An asparagine on an exposed loop of ribosomal RNA large subunit methyltransferase H, from Gammaproteobacteria, sat at the heart of the site this antibody Fv was designed against.

Target sequence: MNINLFYISNNKSNSDHENKLLSRLKSPIKVSLIRIPVKKKFKSKLEQIEHEAKLLRAKIDFSKPFFCFDRRGRKFSTNEFSQFLIKLNMEASLIIGGAFGLSESLKNESNEIISLSDMEFSHEVFRIMVLEQLYRASCVINNHPYQQIEE

Starting antibody: VH: QVQLVQSGGGVVQPRRSLRLSCAASGFTFSDYAMHWVRQAPGKGLEWVAVILASGSTTYYADSVKGRFTVSRDNSKNTLYLQMNSLRAEDTSVYYCARDGFLLEGKEIVNARLDTWGQGTLVTVSS VL: QPVLTQPPSASGSPGQRVTISCSGSSSNFGRNRVNWYQQLPGTAPKLLIYSDFLRPSGVPDRFSGSKSGTSASLAISGLQSEDEAVYYCAASDNSVGLPSVFGGGTKLTVL

This is the structural model for those sequences.
Amino acid sequence: MNINLFYISNNKSNSDHENKLLSRLKSPIKVSLIRIPVKKKFKSKLEQIEHEAKLLRAKIDFSKPFFCFDRRGRKFSTNEFSQFLIKLNMEASLIIGGAFGLSESLKNESNEIISLSDMEFSHEVFRIMVLEQLYRASCVINNHPYQQIEE
Amino acid sequence: QVQLVQSGGGVVQPRRSLRLSCAASGFTFSDYAMHWVRQAPGKGLEWVAVILASGSTTYYADSVKGRFTVSRDNSKNTLYLQMNSLRAEDTSVYYCARDGFLLEGKEIVNARLDTWGQGTLVTVSS
Amino acid sequence: QPVLTQPPSASGSPGQRVTISCSGSSSNFGRNRVNWYQQLPGTAPKLLIYSDFLRPSGVPDRFSGSKSGTSASLAISGLQSEDEAVYYCAASDNSVGLPSVFGGGTKLTVL
């Protein structure tokens, strides 16, 4: 399955850890990181959130499912997230917001809002957490008899 | 275990009042918007009201606006529906339901009613 | 008031596939998601499908949903006698500020 992971950042480079995780995310879960840069300065938090949402809407394929991360979304354990992806089994987009989160209207348009933790993290750390959970889901598909139909 | 247990209801004369209660357990009640949905005998579902998690924001169907008041007590994990000036057309089974779509703000959002109470019958009859 | 249109009835034999349609308007079905509820006789409704096609925990994968334009569908494969129920589609209507508008319901009979 193909996962497009969108995130808001002006930093073009990935950490070594991110690149290592990405190199492992080819099959059965292929991940494409899609950076959305925001060069504009804003007078308010709301103006920034809405501008980021506009940029995201221009890139998201609304004919395919997409999911937003927010700490107040549906709580997922590692096993629950893995099973969610396995049952989904289709191309999808995952959206990580900027410094002030995602707009309410964009979250309302998503298929689900996902929470991996109630704690706050930096954007780089959170992106690594998402990639790790995608890698664990890939491992669950590949590494255990209960994920495979015996022939 | 997520659970909604309803109480109240019964037979009441037109123009009288009734209050329904819905007790929540198994989840953090104060995190969720709560809805009332009704079903007239032999009919389909009709959305009635919503109260957001904080209790400060409410919305109503036009059919009940000005007569019904939804409220909540987050310290008691309880949702209420105060029904005033009851009419024969208010005769229904009333369900409370939890909205599983957790959003901050004051916008109307698509309700995802992931947990329902057992329903309580209100009969408005002379 | 906005209306979601469903056929009043549907039927199928055990093991067959049945599809229940739901038609809306652009104010319901633009970017608004469709939910499906199952109401077994004498019981409260139960969330069956949300966000057009997602299944809550405990709903078997023989239930599936789809949406295209102003039309949505619930499909039930491997039909079983316990699937005999009324099925409601639901969506918001942002134009009038309603978080949920229900279809009229489809009574499914298992033959």
């Amino acid at each position: 399955m193909n996962i497009n992971l969108f995130y808001i950042s002006n930093n073009k480079s990935n950490s070594d850890h991110e690149n290592k995780l990405l190199s492992r995310l080819k099959s059965p879960i292929k991940v494409s990181l899609i950076r959305i840069p925001v060069k504009k300065k804003f007078k308010s938090k709301l103006e920034q959130i809405e501008h980021e949402a506009k940029l995201l809407r221009a890139k998201i394929d609304f004919s395919k499912p997409f999911f937003c991360f927010d700490r107040r979304g549906r709580k997922f354990s590692t096993n629950e997230f893995s099973q969610f992806l396995i049952k989904l089994n289709m191309e999808a987009s995952l959206i990580i917001g900027g410094a002030f989160g995602l707009s309410e209207s964009l979250k309302n348009e998503s298929n689900e809002i996902i929470s991996l933790s109630d704690m706050e993290f930096s954007h780089e750390v959170f992106r690594i957490m998402v990639l790790e959970q995608l890698y664990r889901a890939s491992c669950v598909i590949n590494n255990h008899p209960y994920q495979q139909i015996e022939e | 275990q997520v659970q909604l247990v309803q109480s109240g209801g019964g037979v009441v004369q037109p123009r009288r009042s009734l209050r329904l209660s819905c007790a929540a357990s198994g989840f953090t009640f104060s995190d969720y918007a709560m809805h009332w949905v009704r079903q007239a005998p032999g009919k389909g579902l009709e959305w009635v009201a919503v109260i957001l998690a904080s209790g400060s924001t409410t919305y109503y169907a036009d059919s009940v606006k000005g007569r019904f008041t939804v409220s909540r007590d987050n310290s008691k994990n309880t949702l209420y529906l105060q029904m005033n000036s009851l009419r024969a057309e208010d005769t229904s089974v009333y369900y409370c339901a939890r909205d599983g779509f957790l959003l901050e703000g004051k916008e109307i959002v698509n309700a995802r009613l992931d947990t329902w109470g057992q329903g309580t019958l209100v009969t408005v009859s002379s | 008031q906005p209306v979601l249109t469903q056929p009043p009835s549907a039927s199928g034999s055990p093991g067959q596939r049945v599809t229940i349609s739901c038609s809306g308007s652009s104010s319901n079905f633009g970017r608004n998601r469709v939910n499906w509820y199952q109401q077994l006789p004498g019981t409260a409704p139960k969330l069956l499908i949300y966000s057009d096609f997602l299944r809550p925990s405990g709903v078997p994968d023989r239930f599936s949903g789809s949406k295209s334009g102003t039309s949505a569908s619930l499909a039930i494969s491997g039909l079983q006698s316990e699937d005999e129920a009324v099925y409601y589609c639901a969506a918001s209507d942002n134009s009038v500020g309603l978080p949920s508008v229900f279809g009229g319901g489809t009574k499914l009979t298992v033959l």

That asparagine was the target's N111, and light-chain CDR-L2 gathered around it. Heavy-chain CDR-H3 lay against the target's K107, N108 and I113 and reached across to R72. Numbering is sequential along each chain.

All structures and effects on binding here are computed estimates, untested by experiment. Each round mutated the best design so far, called the reference.

## Round 1: R112Y/S51I

Heavy-chain R112Y with light-chain S51I ranked far lower than the start. R112 had formed a salt bridge with the target's E112, while S51 hydrogen-bonded to N111. Tyrosine lacks the charge and isoleucine the hydroxyl, so either could have been responsible. The variant could not be placed reliably on the target.

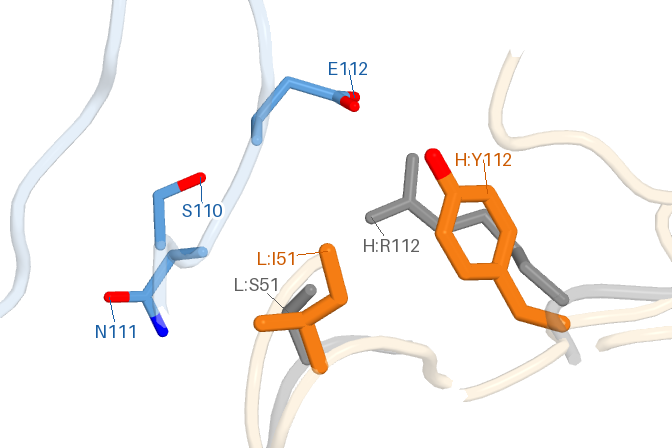
Light-chain S51I and heavy-chain R112Y laid onto the earlier pose, with old side chains gray, new ones orange and target S110, N111 and E112 blue. These views use one predicted model apiece and draw its polar contacts as dashes; the description keeps to bonds found in a majority of the models.

## Round 2: F53T

Light-chain F53T sharply reduced predicted binding. The phenylalanine had rested against the target's P65, L88, M90 and N111, a mostly hydrophobic patch. Threonine was probably too short and polar to cover it, and no dependable pose emerged.

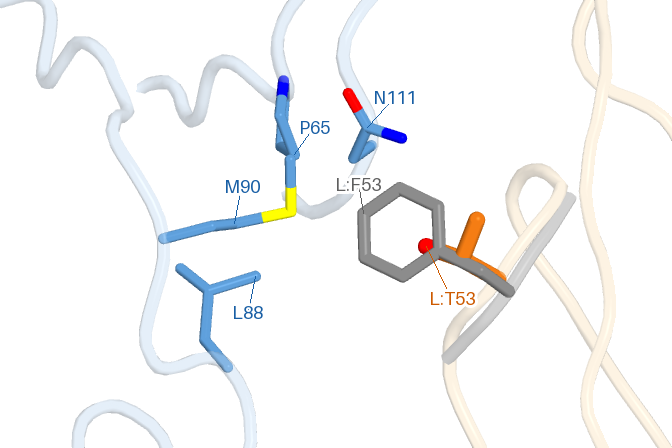
Light-chain F53T beside target P65, L88, M90 and N111.

## Round 3: L102R/V109T

Heavy-chain L102R/V109T was favored by the calculation and became the reference. L102 had grazed the target's R72, G73 and I113, whereas arginine made no lasting contact. T109 lay against the target's N108, as valine had. A hydroxyl may suit that polar neighbor, but the contacts did not explain the gain or single out either mutation.

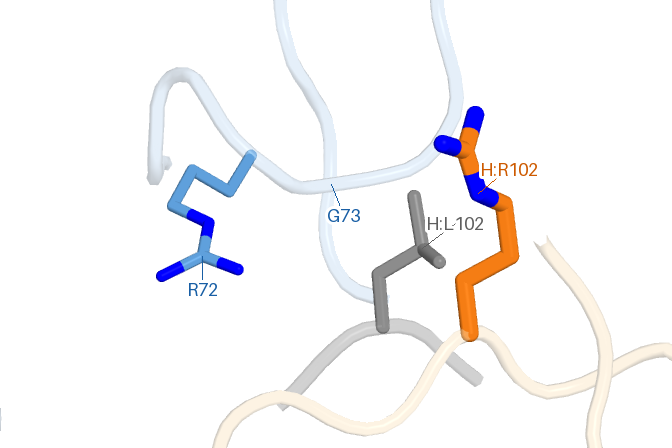
Heavy-chain L102R near target R72 and G73.

## Round 4: F101L/L54N

Heavy-chain F101L plus light-chain L54N underperformed badly in silico. F101 had packed against the target's N108 and I113, and L54 against N111. Both mutations gave up nonpolar surface, which may explain why the binding geometry became uncertain.

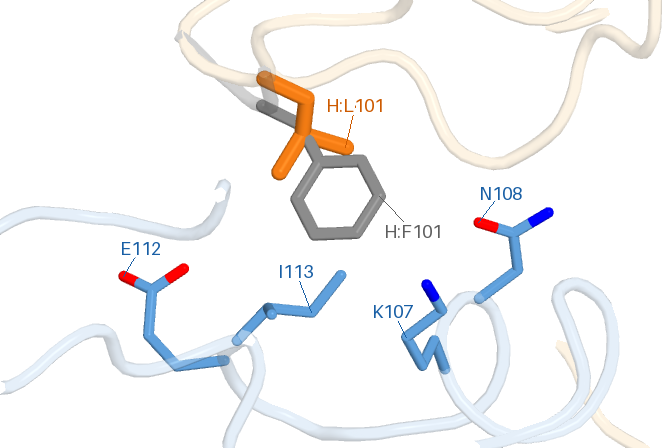
Heavy-chain F101L laid onto the earlier pose, with target K107, N108, E112 and I113.

## Round 5: F53L

With light-chain F53L, predicted binding improved, and the mutation was kept. Leucine only brushed the target's P65, L88, M90 and N111, where phenylalanine had packed more firmly, so the gain did not come from closer contact there. Taken with round 2, this suggested that the patch wants a sizable hydrophobic group but needs no ring.

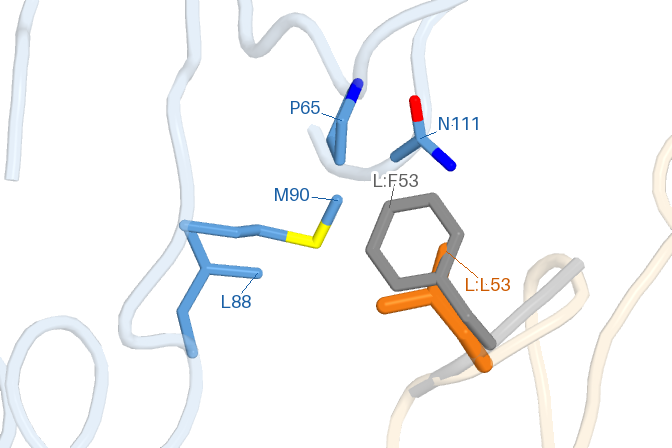
Light-chain F53L beside target P65, L88, M90 and N111.

## Round 6: S51Y/L54Y

The calculation strongly disfavored light-chain S51Y/L54Y. S51 had been hydrogen-bonded closely to the target's N111, and L54 now rested on F84. The bulky rings may have overcrowded this snug region, though without a trustworthy pose that remained an inference.

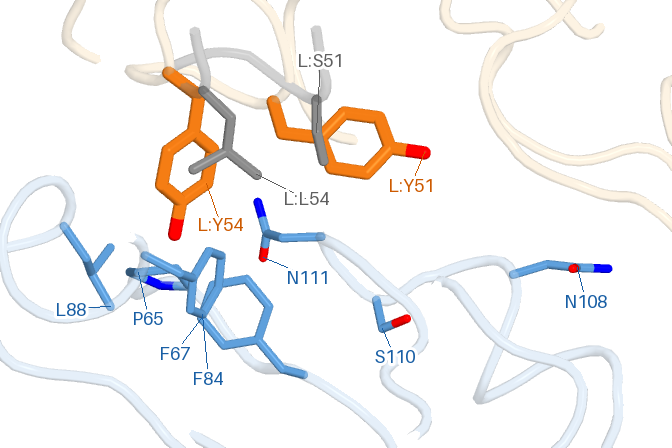
Light-chain S51Y/L54Y among target residues including F67, F84, L88 and N111.

## Round 7: G105S/R33Y

Heavy-chain G105S with light-chain R33Y ranked far below the reference. Glycine had just skimmed the target's E104, while serine hydrogen-bonded to N108. Tyrosine preserved arginine's hydrogen bonds to the target's E109 backbone and N111, and added packing.

Elsewhere, heavy-chain E104 lost its salt bridge to the target's R72, and heavy-chain L103 shifted from N108 toward R72. Replacing a flexible glycine may have distorted CDR-H3, but neither mutation was tested alone.

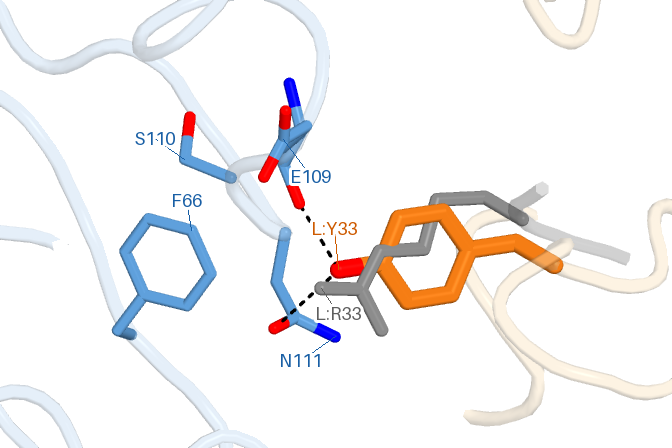
Light-chain R33Y with target F66, E109, S110 and N111.

## Round 8: L103T

Heavy-chain L103T left predicted binding essentially unchanged, and the reference stood. Leucine's packing against the target's E104, K107 and N108 gave way to a hydrogen bond with E104. On this polar helix, the trade seemed roughly even.

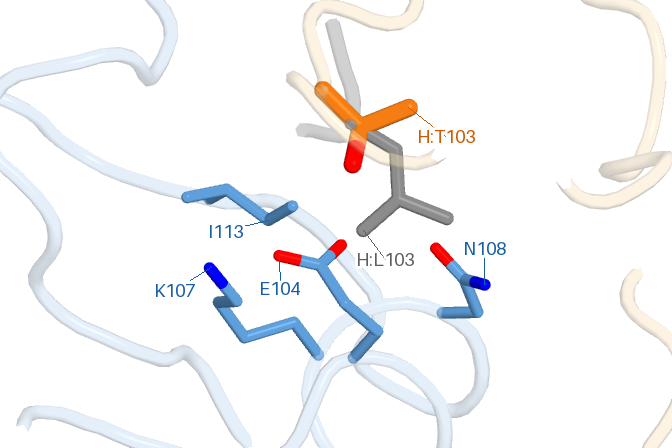
Heavy-chain L103T near target E104, K107, N108 and I113.

## Round 9: L103F/R33L

Heavy-chain L103F with light-chain R33L ranked level with the reference and was not adopted. Phenylalanine spread across the target's D70, R72, E104, K107 and I113, while leucine replaced R33's hydrogen bonds with packing on N111. Gains and losses may have canceled. The salt bridge from heavy-chain E104 to the target's R72 vanished here too, so its loss alone was unlikely to explain round 7.

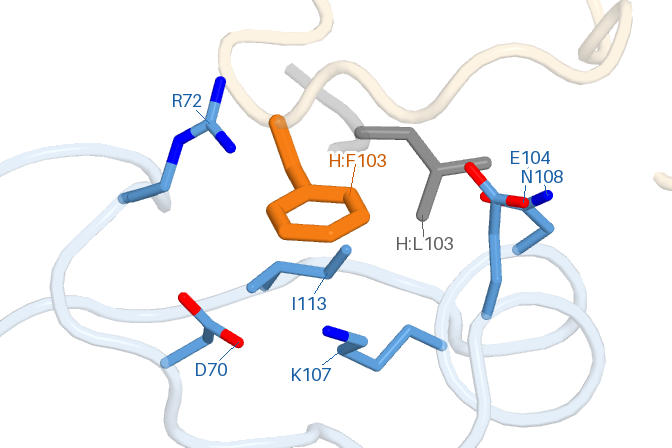
Heavy-chain L103F among target D70, R72, E104, K107, N108 and I113.

## Round 10: F101V/S51K

Predicted binding fell steeply with heavy-chain F101V and light-chain S51K, and no credible pose was found. Valine offered much less surface for the target's N108 and I113, and lysine put a long, charged chain where serine had fitted against N111. Either could have done the damage.

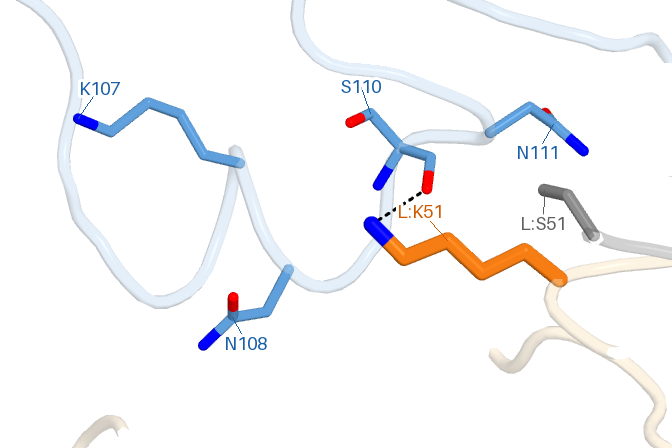
Light-chain S51K near target K107, N108, S110 and N111.

## Round 11: G100L

Heavy-chain G100L outperformed the reference by a wide margin in silico and replaced it. Neither glycine nor leucine held any sustained contact with the target, but the surroundings changed. Heavy-chain D31 gained a salt bridge to the target's R72, heavy-chain R102 packed against that same arginine, and heavy-chain F101 reached the target's E112.

Meanwhile, heavy-chain R112 lost its salt bridge to E112, and both it and light-chain S51 gave up a hydrogen bond with N111. Leucine, less flexible than glycine, may have settled CDR-H3 into a better shape.

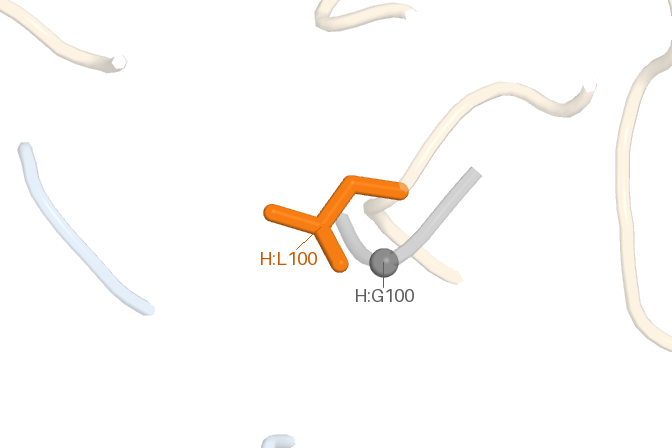
Heavy-chain G100L, with no target residue close enough to draw.

## Round 12: R102S

Heavy-chain R102S made little difference to the ranking and was set aside. Arginine had by now been packing on the target's R72 and hydrogen-bonding to the backbone of R72 and G73, whereas serine merely grazed R72. Those contacts apparently contributed little overall.

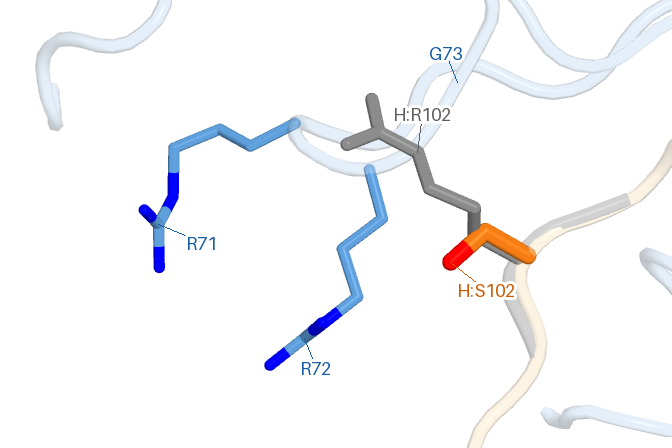
Heavy-chain R102S beside target R71, R72 and G73.

## Round 13: T109S

The calculation had no real preference for heavy-chain T109S, so threonine stayed. T109 had hydrogen-bonded to the target's N108, while serine simply lay against it. Neither those bonds nor threonine's methyl group appeared essential.

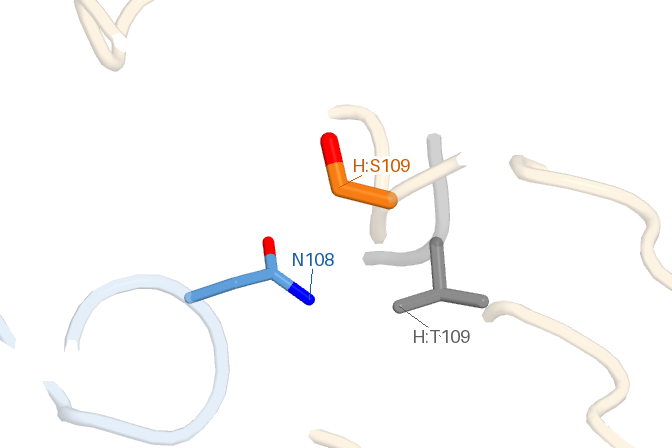
Heavy-chain T109S next to target N108.

## Round 14: N110L

Heavy-chain N110L greatly reduced predicted binding. Asparagine had hydrogen-bonded to the backbone of the target's N108, which leucine's side chain cannot do. Heavy-chain D31 and R102 also lost their polar links to R72, and heavy-chain F101 came off N108. The spread of these losses suggested that N110 helped position the whole loop.

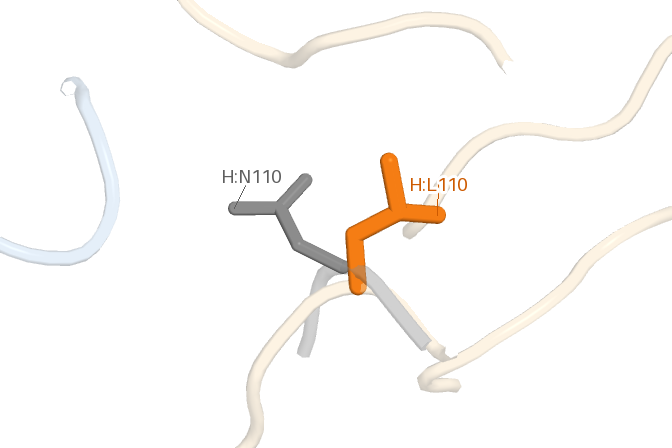
Heavy-chain N110L, with the old binder laid onto the new pose and no target residue close enough to draw.

## What the target wants

The best design came from round 11, carrying heavy-chain G100L/L102R/V109T and light-chain F53L. It ranked far higher than the start, with a confidently modeled interface.

Final antibody: VH: QVQLVQSGGGVVQPRRSLRLSCAASGFTFSDYAMHWVRQAPGKGLEWVAVILASGSTTYYADSVKGRFTVSRDNSKNTLYLQMNSLRAEDTSVYYCARDLFRLEGKEITNARLDTWGQGTLVTVSS VL: QPVLTQPPSASGSPGQRVTISCSGSSSNFGRNRVNWYQQLPGTAPKLLIYSDLLRPSGVPDRFSGSKSGTSASLAISGLQSEDEAVYYCAASDNSVGLPSVFGGGTKLTVL

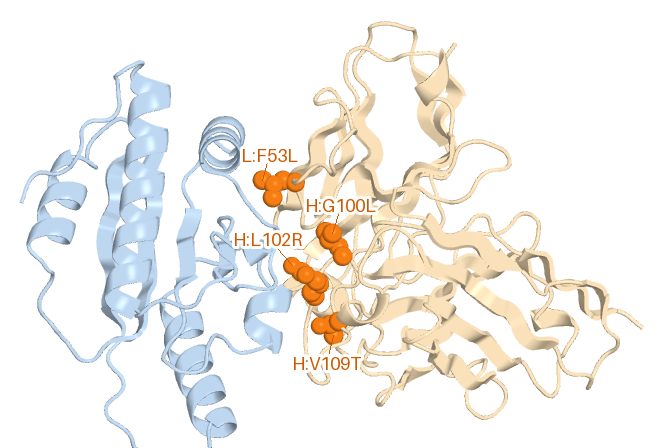
The final complex, with the target pale blue, the binder pale orange and side chains that differ from the start as orange spheres.

The predictions favored a binder that grips the target's N108 to E112 stretch, flanked by contacts to R72 and to the hydrophobic patch around L88. In the heavy chain, they preferred leucine over glycine at 100 and a hydrogen-bonding asparagine at 110. Light-chain 53 did best with leucine and poorly with small, polar threonine. Heavy-chain 102, 103 and 109 were more forgiving.

Aromatic heavy-chain F101, flexible G105 and polar R112, along with small light-chain S51 and nonpolar L54, looked worth keeping, although each was only changed alongside another mutation. Above all, the calculations argued against crowding the target's N111 or removing the side-chain hydrogen bond from heavy-chain 110 to the N108 backbone.